Fitting a nanobody to a charged helical surface of CowN

A surface that mixes charged and hydrophobic side chains poses a double problem: a binder must cover the nonpolar atoms without leaving buried charges unpaired. The target here, the N₂-fixation sustaining protein CowN from Denitrovibrio acetiphilus, presented such a site, with glutamates and lysines lying among aliphatic and aromatic residues. Every structure and binding outcome below was computed rather than measured.

Target sequence: MCNCKKNIKVDESYVSFKDIDCFENACLVIDNLLRILKEPKNTNAYWEKFIEKIPEAYYTRDSKKDPSEALLYLVCSCTSNIMELFEEIDDEEAIDAMSKCEQECC

Starting nanobody: EVQLVESGGGVVQPGGSLRLSCAASGFPIRKRVLYWYRQAAGIERELIATIVVGDDTYYVDSVKGRFTISRDNSENTMYLQMNSLRAEDTGLYYCARRDLDTDEISYWGQGTLVTVSS

The two are predicted to dock like this:
């Protein structure tokens, strides 16, 4: 499932004022995902389409270039697919990153 | 329309170098996963290298340390630098792309021949 289970207040649901950085949480998920996907056995057409959607803000690591939060929305809308991949290969660092992002920001 | 055109193949002595090009049209290469395959006589095509968004790369063991993928986004062209060539590197070299509708690697160039002979 790619969406957050929370029906929480929009502007403050996923970002605390000083302790949670949802752009960085999403970047960490993408870091792990791209590391895993560079091995051809782990990728397919779904993931190649996903990679095309990754906003430029990820590559520049500048959250100000993502004012619509497109990176976070991409990650949160695909939570179940991402976690399924991470769990299938049993990558604990990746699983932890997705879990943290989902709990704090989705 | 998606097209891939390889070039740069030739005859080279063992230990020599060649640089292959894969000119792409119909899509921007900077946002796509692209593959290099090779085919020796009597053998099925084998994947030898992959480049993904952000310039991360994958190589099979037989070419690691000798071959390097790169790309020039302004020319929409991928390259394969081949160093320390060996007789077993002889074959047709193809660049390829996955068809995202069918989940098959089905866009291929015509191939460029590399011959490593002593």
């Amino acid at each position: 499932m790619c969406n957050c289970k929370k029906n929480i207040k929009v502007d403050e649901s996923y970002v605390s004022f000083k302790d949670i950085d949802c752009f960085e949480n999403a970047c960490l998920v993408i870091d792990n995902l791209l590391r895993i996907l560079k091995e051809p056995k782990n990728t397919n057409a779904y993931w190649e389409k996903f990679i095309e959607k990754i906003p430029e803000a990820y590559y520049t690591r500048d959250s100000k270039k993502d004012p619509s939060e497109a990176l976070l929305y991409l990650v949160c809308s695909c939570t179940s697919n991402i976690m399924e991949l991470f769990e299938e290969i049993d990558d604990e660092e990746a699983i932890d990153a997705m879990s943290k992002c989902e709990q704090e920001c989705c | 329309e998606v097209q891939l055109v390889e070039s740069g193949g030739g005859v080279v002595q063992p230990g020599g170098s060649l640089r292959l090009s894969c000119a792409a049209s119909g899509f921007p290469i900077r946002k796509r996963v692209l593959y290099w395959y090779r085919q020796a006589a009597g053998i099925e095509r084998e994947l030898i290298a992959t480049i993904v968004v952000g310039d991360d790369t994958y190589y099979v063991d037989s070419v690691k340390g000798r071959f390097t993928i790169s790309r020039d986004n302004s020319e929409n062209t991928m390259y394969l630098q081949m160093n320390s060539l060996r007789a077993e590197d002889t074959g047709l070299y193809y660049c390829a792309r996955r068809d995202l509708d069918t989940d098959e690697i089905s866009y291929w160039g015509q191939g460029t021949l590399v011959t490593v002979s002593s």

Residues were numbered sequentially along each chain, without an antibody numbering scheme. In the binder's first recognition loop, CDR1, Arg32 formed a salt bridge with target Glu52, while Val33 and Tyr35 met target Glu48. CDR2 lay against target Lys38 to Pro40, Ile51 and Tyr59, and CDR3 covered target Asn44, Ala45, Glu48 and Lys49. Each trial mutated the best binder so far, called the reference, and was compared with it.

1. When Arg32→Lys/Arg98→Lys/Leu100→Gln was introduced into the starting design, predicted binding declined. Binder Arg32 and Arg98 had paired with target Glu52 and Glu48, and Leu100 in CDR3 had rested against target Ala45, Glu48 and Lys49. The mutant could not be placed reliably. Keeping both charges was not enough, perhaps because arginine's shape or leucine's nonpolar surface mattered. The starting design remained the reference.

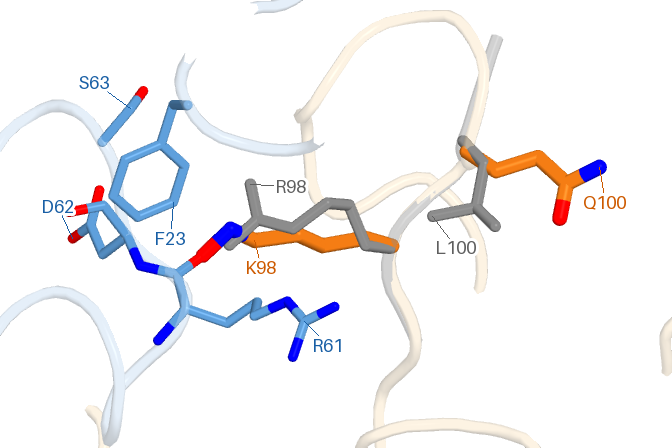
Arg98→Lys/Leu100→Gln near target Phe23, Arg61 and Asp62, with the old binder laid onto the new pose, old side chains gray, new ones orange and target residues blue. The close-ups each come from a single predicted structure, whose polar contacts are dashed; only those that persist from model to model count as bonds in the text.

2. Checked computationally, Lys31→Arg/Val52→Ile looked like a large upgrade. In CDR1, Lys31 had only grazed target Glu52, whereas arginine formed a salt bridge with target Glu56 and lay against Tyr59. Binder Arg30 also gained a bridge to that glutamate. In CDR2, the larger Ile52 kept valine's contact with target Lys38 and added Leu37 and Ile51. Charge pairing and fuller packing could both have helped, and this design became the reference.

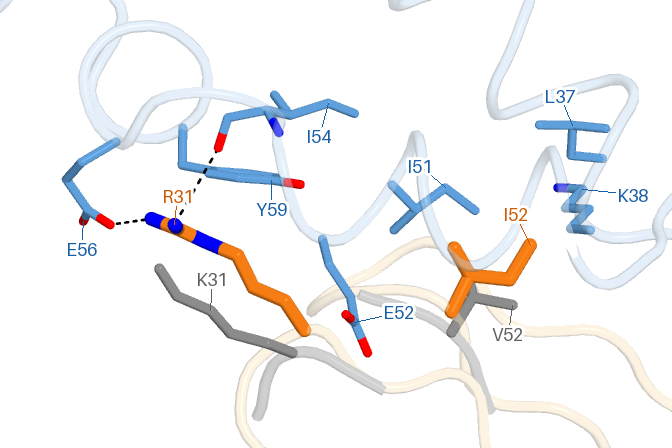
Lys31→Arg/Val52→Ile with target Leu37, Lys38, Ile51, Glu56 and Tyr59.

3. The sequence containing Val33→Tyr/Thr57→Tyr was predicted to bind more loosely. Binder Val33 had touched target Glu48; tyrosine also reached target Thr43 and Ile51 and hydrogen-bonded to the Leu37 backbone. However, binder Ile52 lost target Leu37 and Ile51, suggesting competition for space. In CDR2, Tyr57 lost threonine's faint contact with target Lys38. Neither mutation was kept.

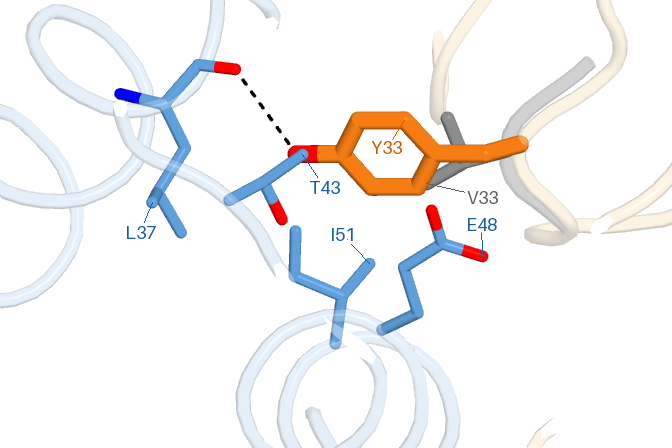
Val33→Tyr with target Leu37, Thr43, Glu48 and Ile51.

4. When Arg31→Lys/Arg32→Asp entered the reference, predicted binding fell sharply. The two arginines had bridged to target Glu56 and Glu52, and no dependable arrangement emerged without them. Aspartate put a negative charge where the binder had faced a glutamate, making repulsion a plausible contributor. The reference stood.

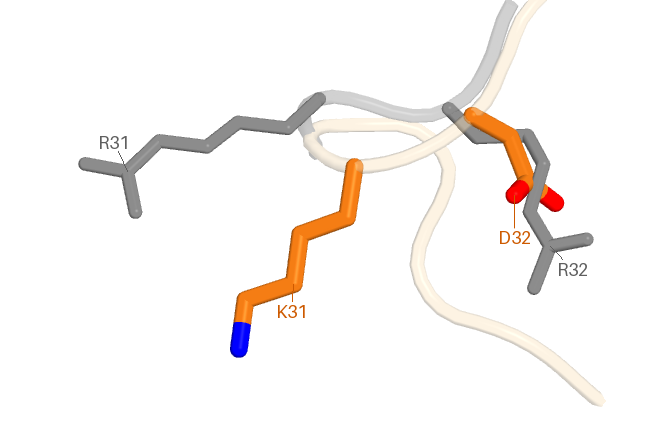
Arg31→Lys/Arg32→Asp, with the old binder overlaid on the new pose and no target residue near enough to draw.

5. In the calculations, Arg31→Tyr/Arg32→Tyr looked like a large downgrade. Binder Tyr31 touched target Glu52 and binder Tyr32 hydrogen-bonded to it, but the salt bridges from both positions vanished, as did the one from binder Arg30. Neutral rings appeared to be poor substitutes for cations along this acidic stretch, and both were discarded.

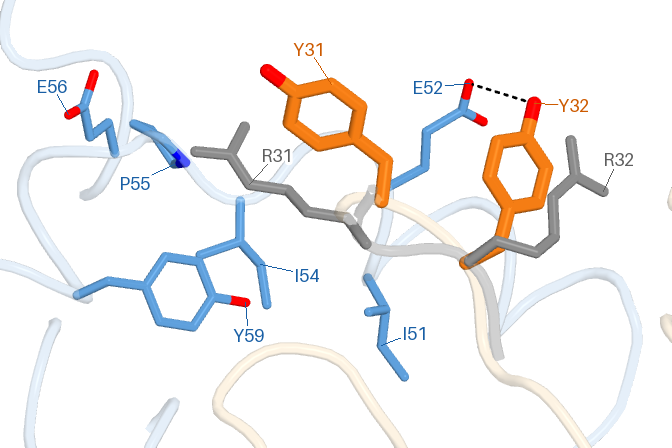
Arg31→Tyr/Arg32→Tyr with target Glu52, Glu56 and Tyr59.

6. The sequence containing Arg31→Lys/Ile52→Met bound far more loosely in the model and was set aside. Binder Lys31 merely brushed target Glu52, giving up Glu56 and Tyr59. Binder Met52 retained target Leu37 and Ile51 but lost Lys38. Positive charge alone thus did not reproduce the contacts of arginine's longer, flat-ended side chain, although methionine may have shared in the loss.

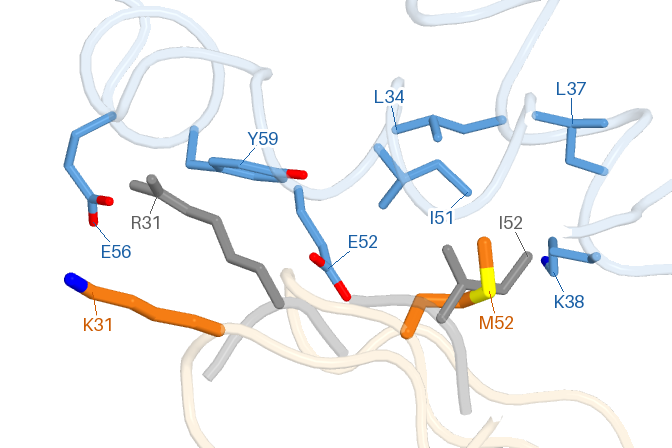
Arg31→Lys/Ile52→Met with target Leu37, Lys38, Ile51, Glu52 and Glu56.

7. With Arg31→Phe/Asp103→Ser in place, computed binding declined steeply, so the reference was retained. Phenylalanine could not replace the salt bridge to target Glu56, and serine shortened a CDR3 residue that had hydrogen-bonded to the backbone of target Ala45. The modelled complex was too uncertain to show what either new residue did.

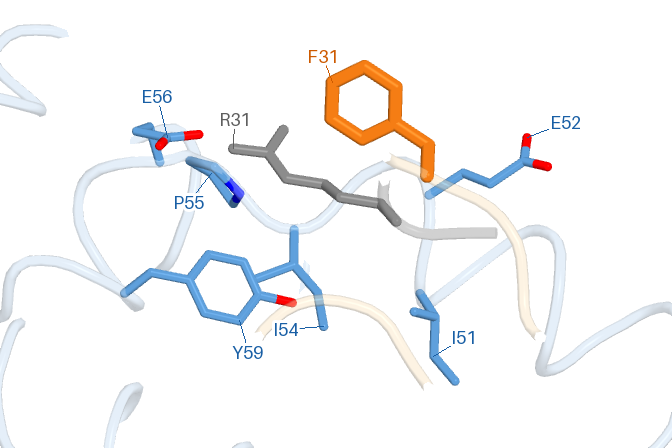
Arg31→Phe with target Glu52, Glu56 and Tyr59.

8. Assessed in silico, Arg30→Lys/Arg31→Met/Val53→Asn looked like a slight downgrade and was not adopted. Binder Lys30 preserved the bridge to target Glu56, and Asn53 in CDR2 still touched target Tyr59. Binder Met31 exchanged arginine's contacts for packing against target Glu52, while binder Tyr35 gained target Pro40. Losing Arg31 was therefore not always very costly, possibly because these other contacts cushioned the change.

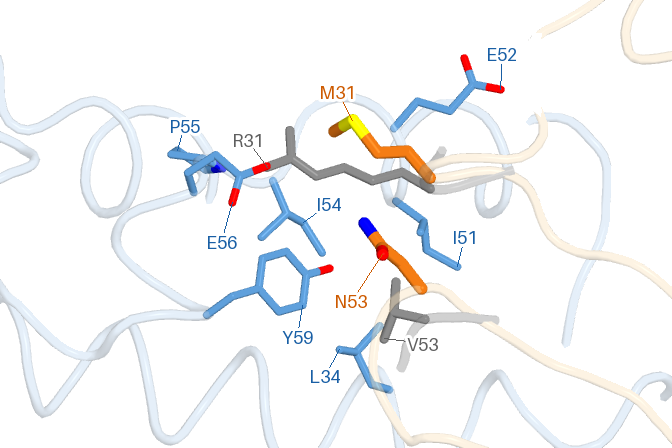
Arg31→Met/Val53→Asn with target Glu52, Glu56 and Tyr59.

9. The sequence carrying Arg31→Trp/Arg98→Tyr was predicted to bind much more weakly and was dropped. In CDR3, Arg98 had lain across target Asn44, Ala45 and Glu48, pairing with the last, while binder Arg31 had paired with target Glu56. No trustworthy pose was found, plausibly because two loops had each traded a charged anchor for a bulky ring.

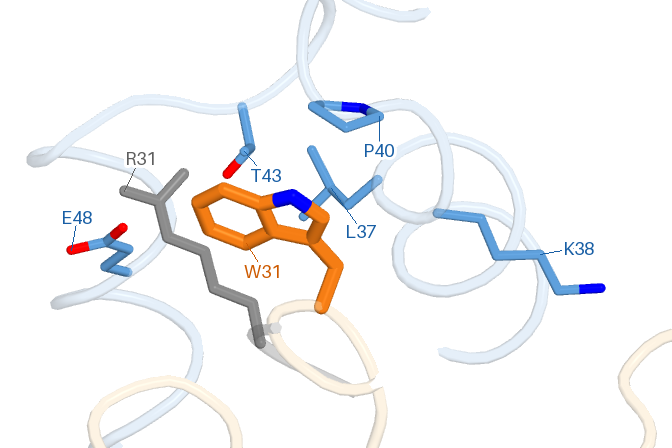
Arg31→Trp near target Leu37, Lys38, Pro40 and Glu48, with the old binder overlaid on the new pose.

10. When Arg32→Tyr/Ile52→Glu/Arg98→Ala was introduced, modelled binding deteriorated greatly. The mutations removed the cations paired with target Glu52 and Glu48 and put a carboxylate where isoleucine had met target Leu37, Lys38 and Ile51. Any of these could have hurt, but the mutant's placement was too doubtful to interpret. The reference was unchanged.

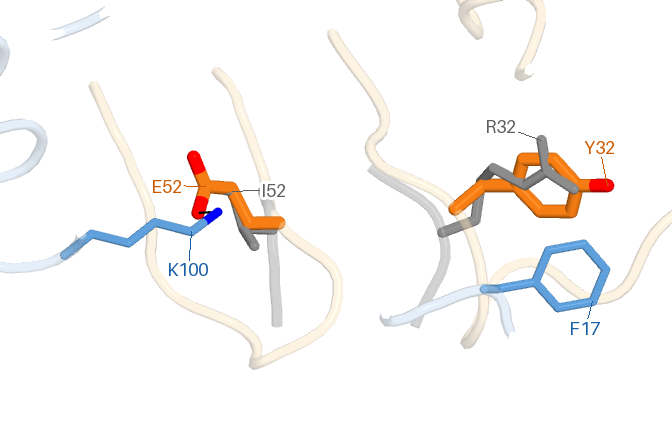
Arg32→Tyr/Ile52→Glu near target Phe17 and Lys100, with the old binder superposed on the new pose.

11. On computation, Ile52→Leu/Leu100→Arg looked like a major downgrade and was rejected. Leucine altered the branching of the side chain facing target Leu37, Lys38 and Ile51. Arginine replaced a nonpolar contact beside target Glu48, but also beside target Lys49, which might have repelled it. Without a reliable complex, both explanations remained conjecture.

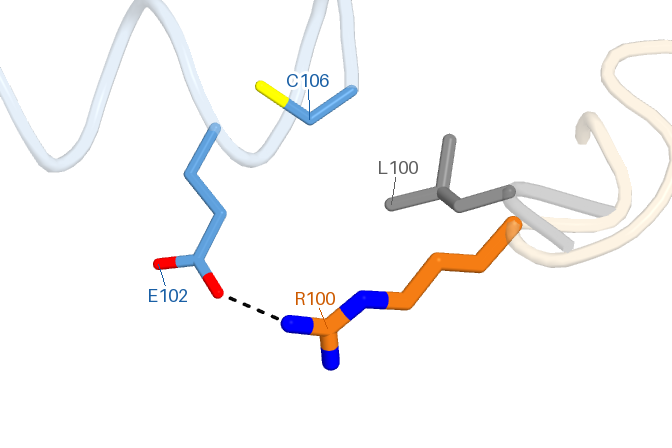
Leu100→Arg near target Glu102 and Cys106, with the old binder overlaid on the new pose.

12. The sequence containing Thr50→Asp/Asp56→Trp bound with about the same predicted tightness. In CDR2, position 50 stayed at the fringe of target Lys38 and Pro40. Binder Asp56 had scarcely reached target Leu34, whereas tryptophan covered Leu34, Arg35 and Lys38. Contacts were also gained elsewhere, but binder Arg31 lost target Tyr59 and binder Ile52 lost target Ile51. Gains and losses may have cancelled, and the reference stayed.

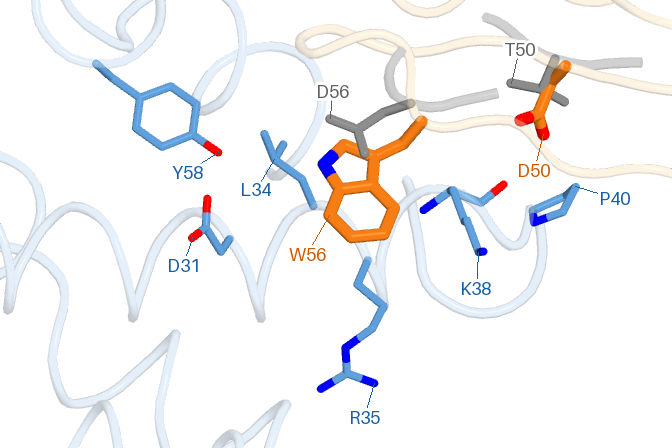
Thr50→Asp/Asp56→Trp with target Leu34, Arg35, Lys38 and Pro40.

13. When Asp56→Leu/Thr102→Ile was introduced, predicted binding improved slightly. Binder Leu56 settled against target Leu34 and Lys38, plausibly suiting their hydrocarbon portions better than aspartate had. Binder Val53 also gained target Leu34, although binder Ile52 lost target Leu37 and Ile51. Position 102 in CDR3 made no lasting contact before or after, so its role was unclear. Both mutations passed into the new reference.

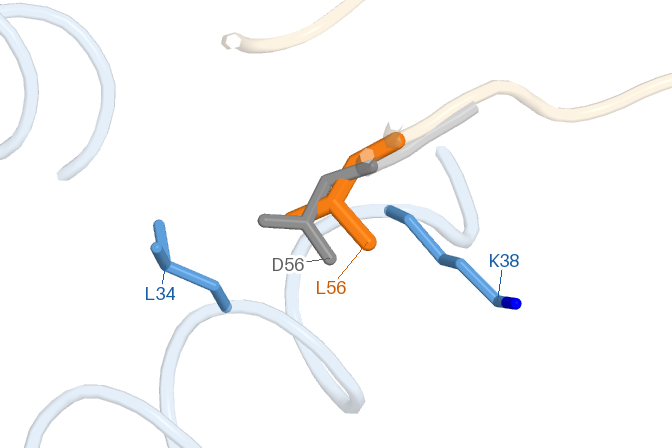
Asp56→Leu with target Leu34 and Lys38.

14. Checked in silico, Thr50→Met/Tyr58→His/Arg98→Phe looked like a severe downgrade and was not kept. In CDR2, Thr50 had skimmed target Pro40, and binder Tyr58 had covered target Lys38 to Pro40. The mutant had no well-defined binding geometry. Losing the bridge from binder Arg98 to target Glu48 was a reasonable suspect, though its effect was not isolated.

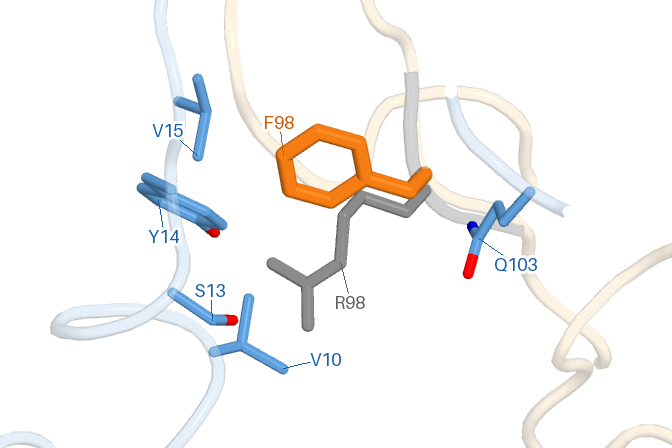
Arg98→Phe near target Val10, Tyr14 and Gln103, with the old binder superposed on the new pose.

15. The sequence containing Arg31→Phe/Tyr58→Arg/Asp103→Ile was expected to bind far more loosely. In the reference, binder Arg31 engaged target Glu56, Tyr59 and the Ile54 backbone, and binder Asp103 bonded to the target Ala45 backbone. Both became nonpolar, while a cation replaced the ring beside target Lys38. No convincing pose emerged to distinguish these possible costs, and the reference held.

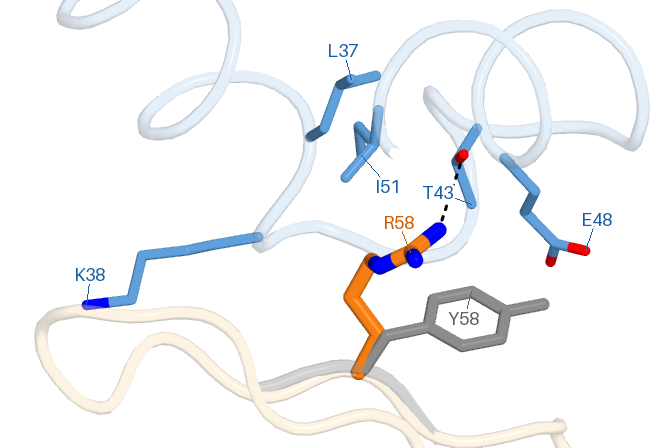
Tyr58→Arg near target Leu37, Lys38 and Glu48, with the old binder overlaid on the new pose.

16. When Arg32→Lys/Gly54→Leu/Tyr58→Asp entered the reference, predicted binding improved. Binder Lys32 kept the salt bridge to target Glu52 and added packing against it. In CDR2, Gly54 had made no persistent contact, but leucine reached target Tyr58 and Tyr59, a plausible hydrophobic gain. Binder Asp58 still touched target Glu39 and Pro40, but lost Lys38 and brought like charges together at Glu39. All three mutations were carried forward.

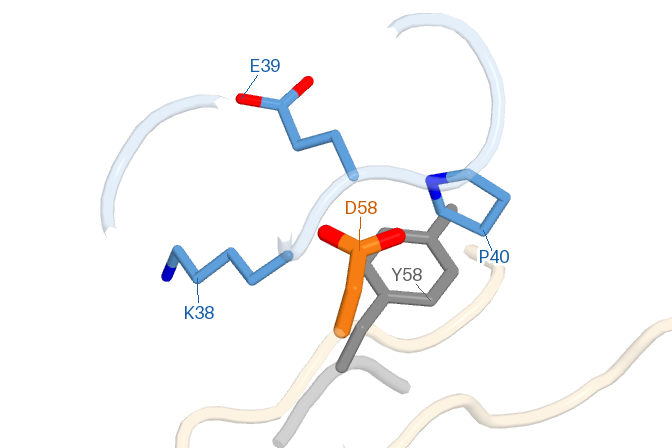
Tyr58→Asp with target Lys38, Glu39 and Pro40.

17. In the model, Arg30→Met/Lys32→Arg looked like a downgrade, and the reference was kept. Binder Met30 made no stable contact, and target Glu56 lost its bridges from both binder positions 30 and 31. Binder Arg32 still paired with target Glu52 but lacked lysine's packing, and CDR2 lost contacts with target Ile51 and Tyr58. Leaving target Glu56 without those partners probably contributed.

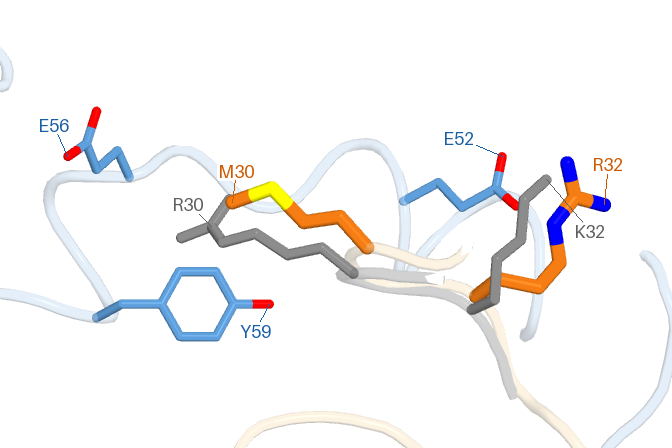
Arg30→Met/Lys32→Arg with target Glu52, Glu56 and Tyr59.

18. The sequence containing Lys32→Arg/Leu54→Gly was predicted to bind far more loosely and was discarded. The bridge to target Glu52 survived, but glycine gave up target Tyr58 and Tyr59, and binder Val53 and Leu56 also lost packing. Of the mutations from trial 16, only Asp58 remained. That earlier gain therefore seemed to come from Leu54, Lys32 or both, rather than from the aspartate alone.

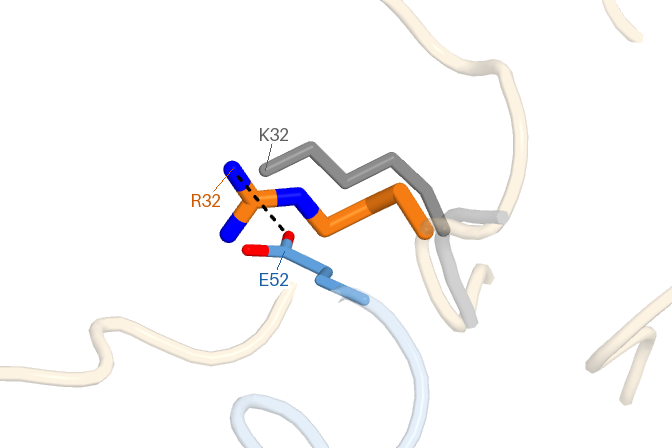
Lys32→Arg with target Glu52.

The best design was the one from trial 16, with a confidently modelled interface and far better predicted binding than the start. It carried Lys31→Arg/Arg32→Lys/Val52→Ile/Gly54→Leu/Asp56→Leu/Tyr58→Asp/Thr102→Ile.

Final nanobody: EVQLVESGGGVVQPGGSLRLSCAASGFPIRRKVLYWYRQAAGIERELIATIIVLDLTDYVDSVKGRFTISRDNSENTMYLQMNSLRAEDTGLYYCARRDLDIDEISYWGQGTLVTVSS

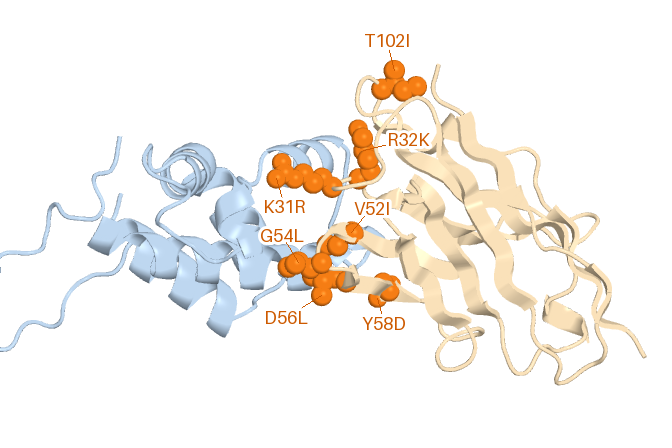
The whole final complex, with the target pale blue, the binder pale orange and side chains differing from the start as orange spheres.

The predictions favored a binder that met the target's glutamates with cations. In CDR1, this meant arginine or lysine at 30 and preferably arginine at 31, both facing target Glu56, and lysine or arginine at 32, facing target Glu52. In CDR3, they favored keeping Arg98 against target Glu48, along with nonpolar Leu100 and the hydrogen bond from Asp103 to the target Ala45 backbone. In CDR2, they favored aliphatic side chains at 52, 53, 54 and 56, covering target Leu34, Lys38, Ile51, Tyr58 and Tyr59.

The predictions disfavored designs with aromatic residues at binder positions 31 to 33, an acid at 32 or 52, or replacements at 98, 100 or 103. Because mutations came in groups, these preferences were inferences about individual positions. Together they pointed to a positive CDR1, a hydrophobic CDR2 patch and undisturbed CDR3 contacts.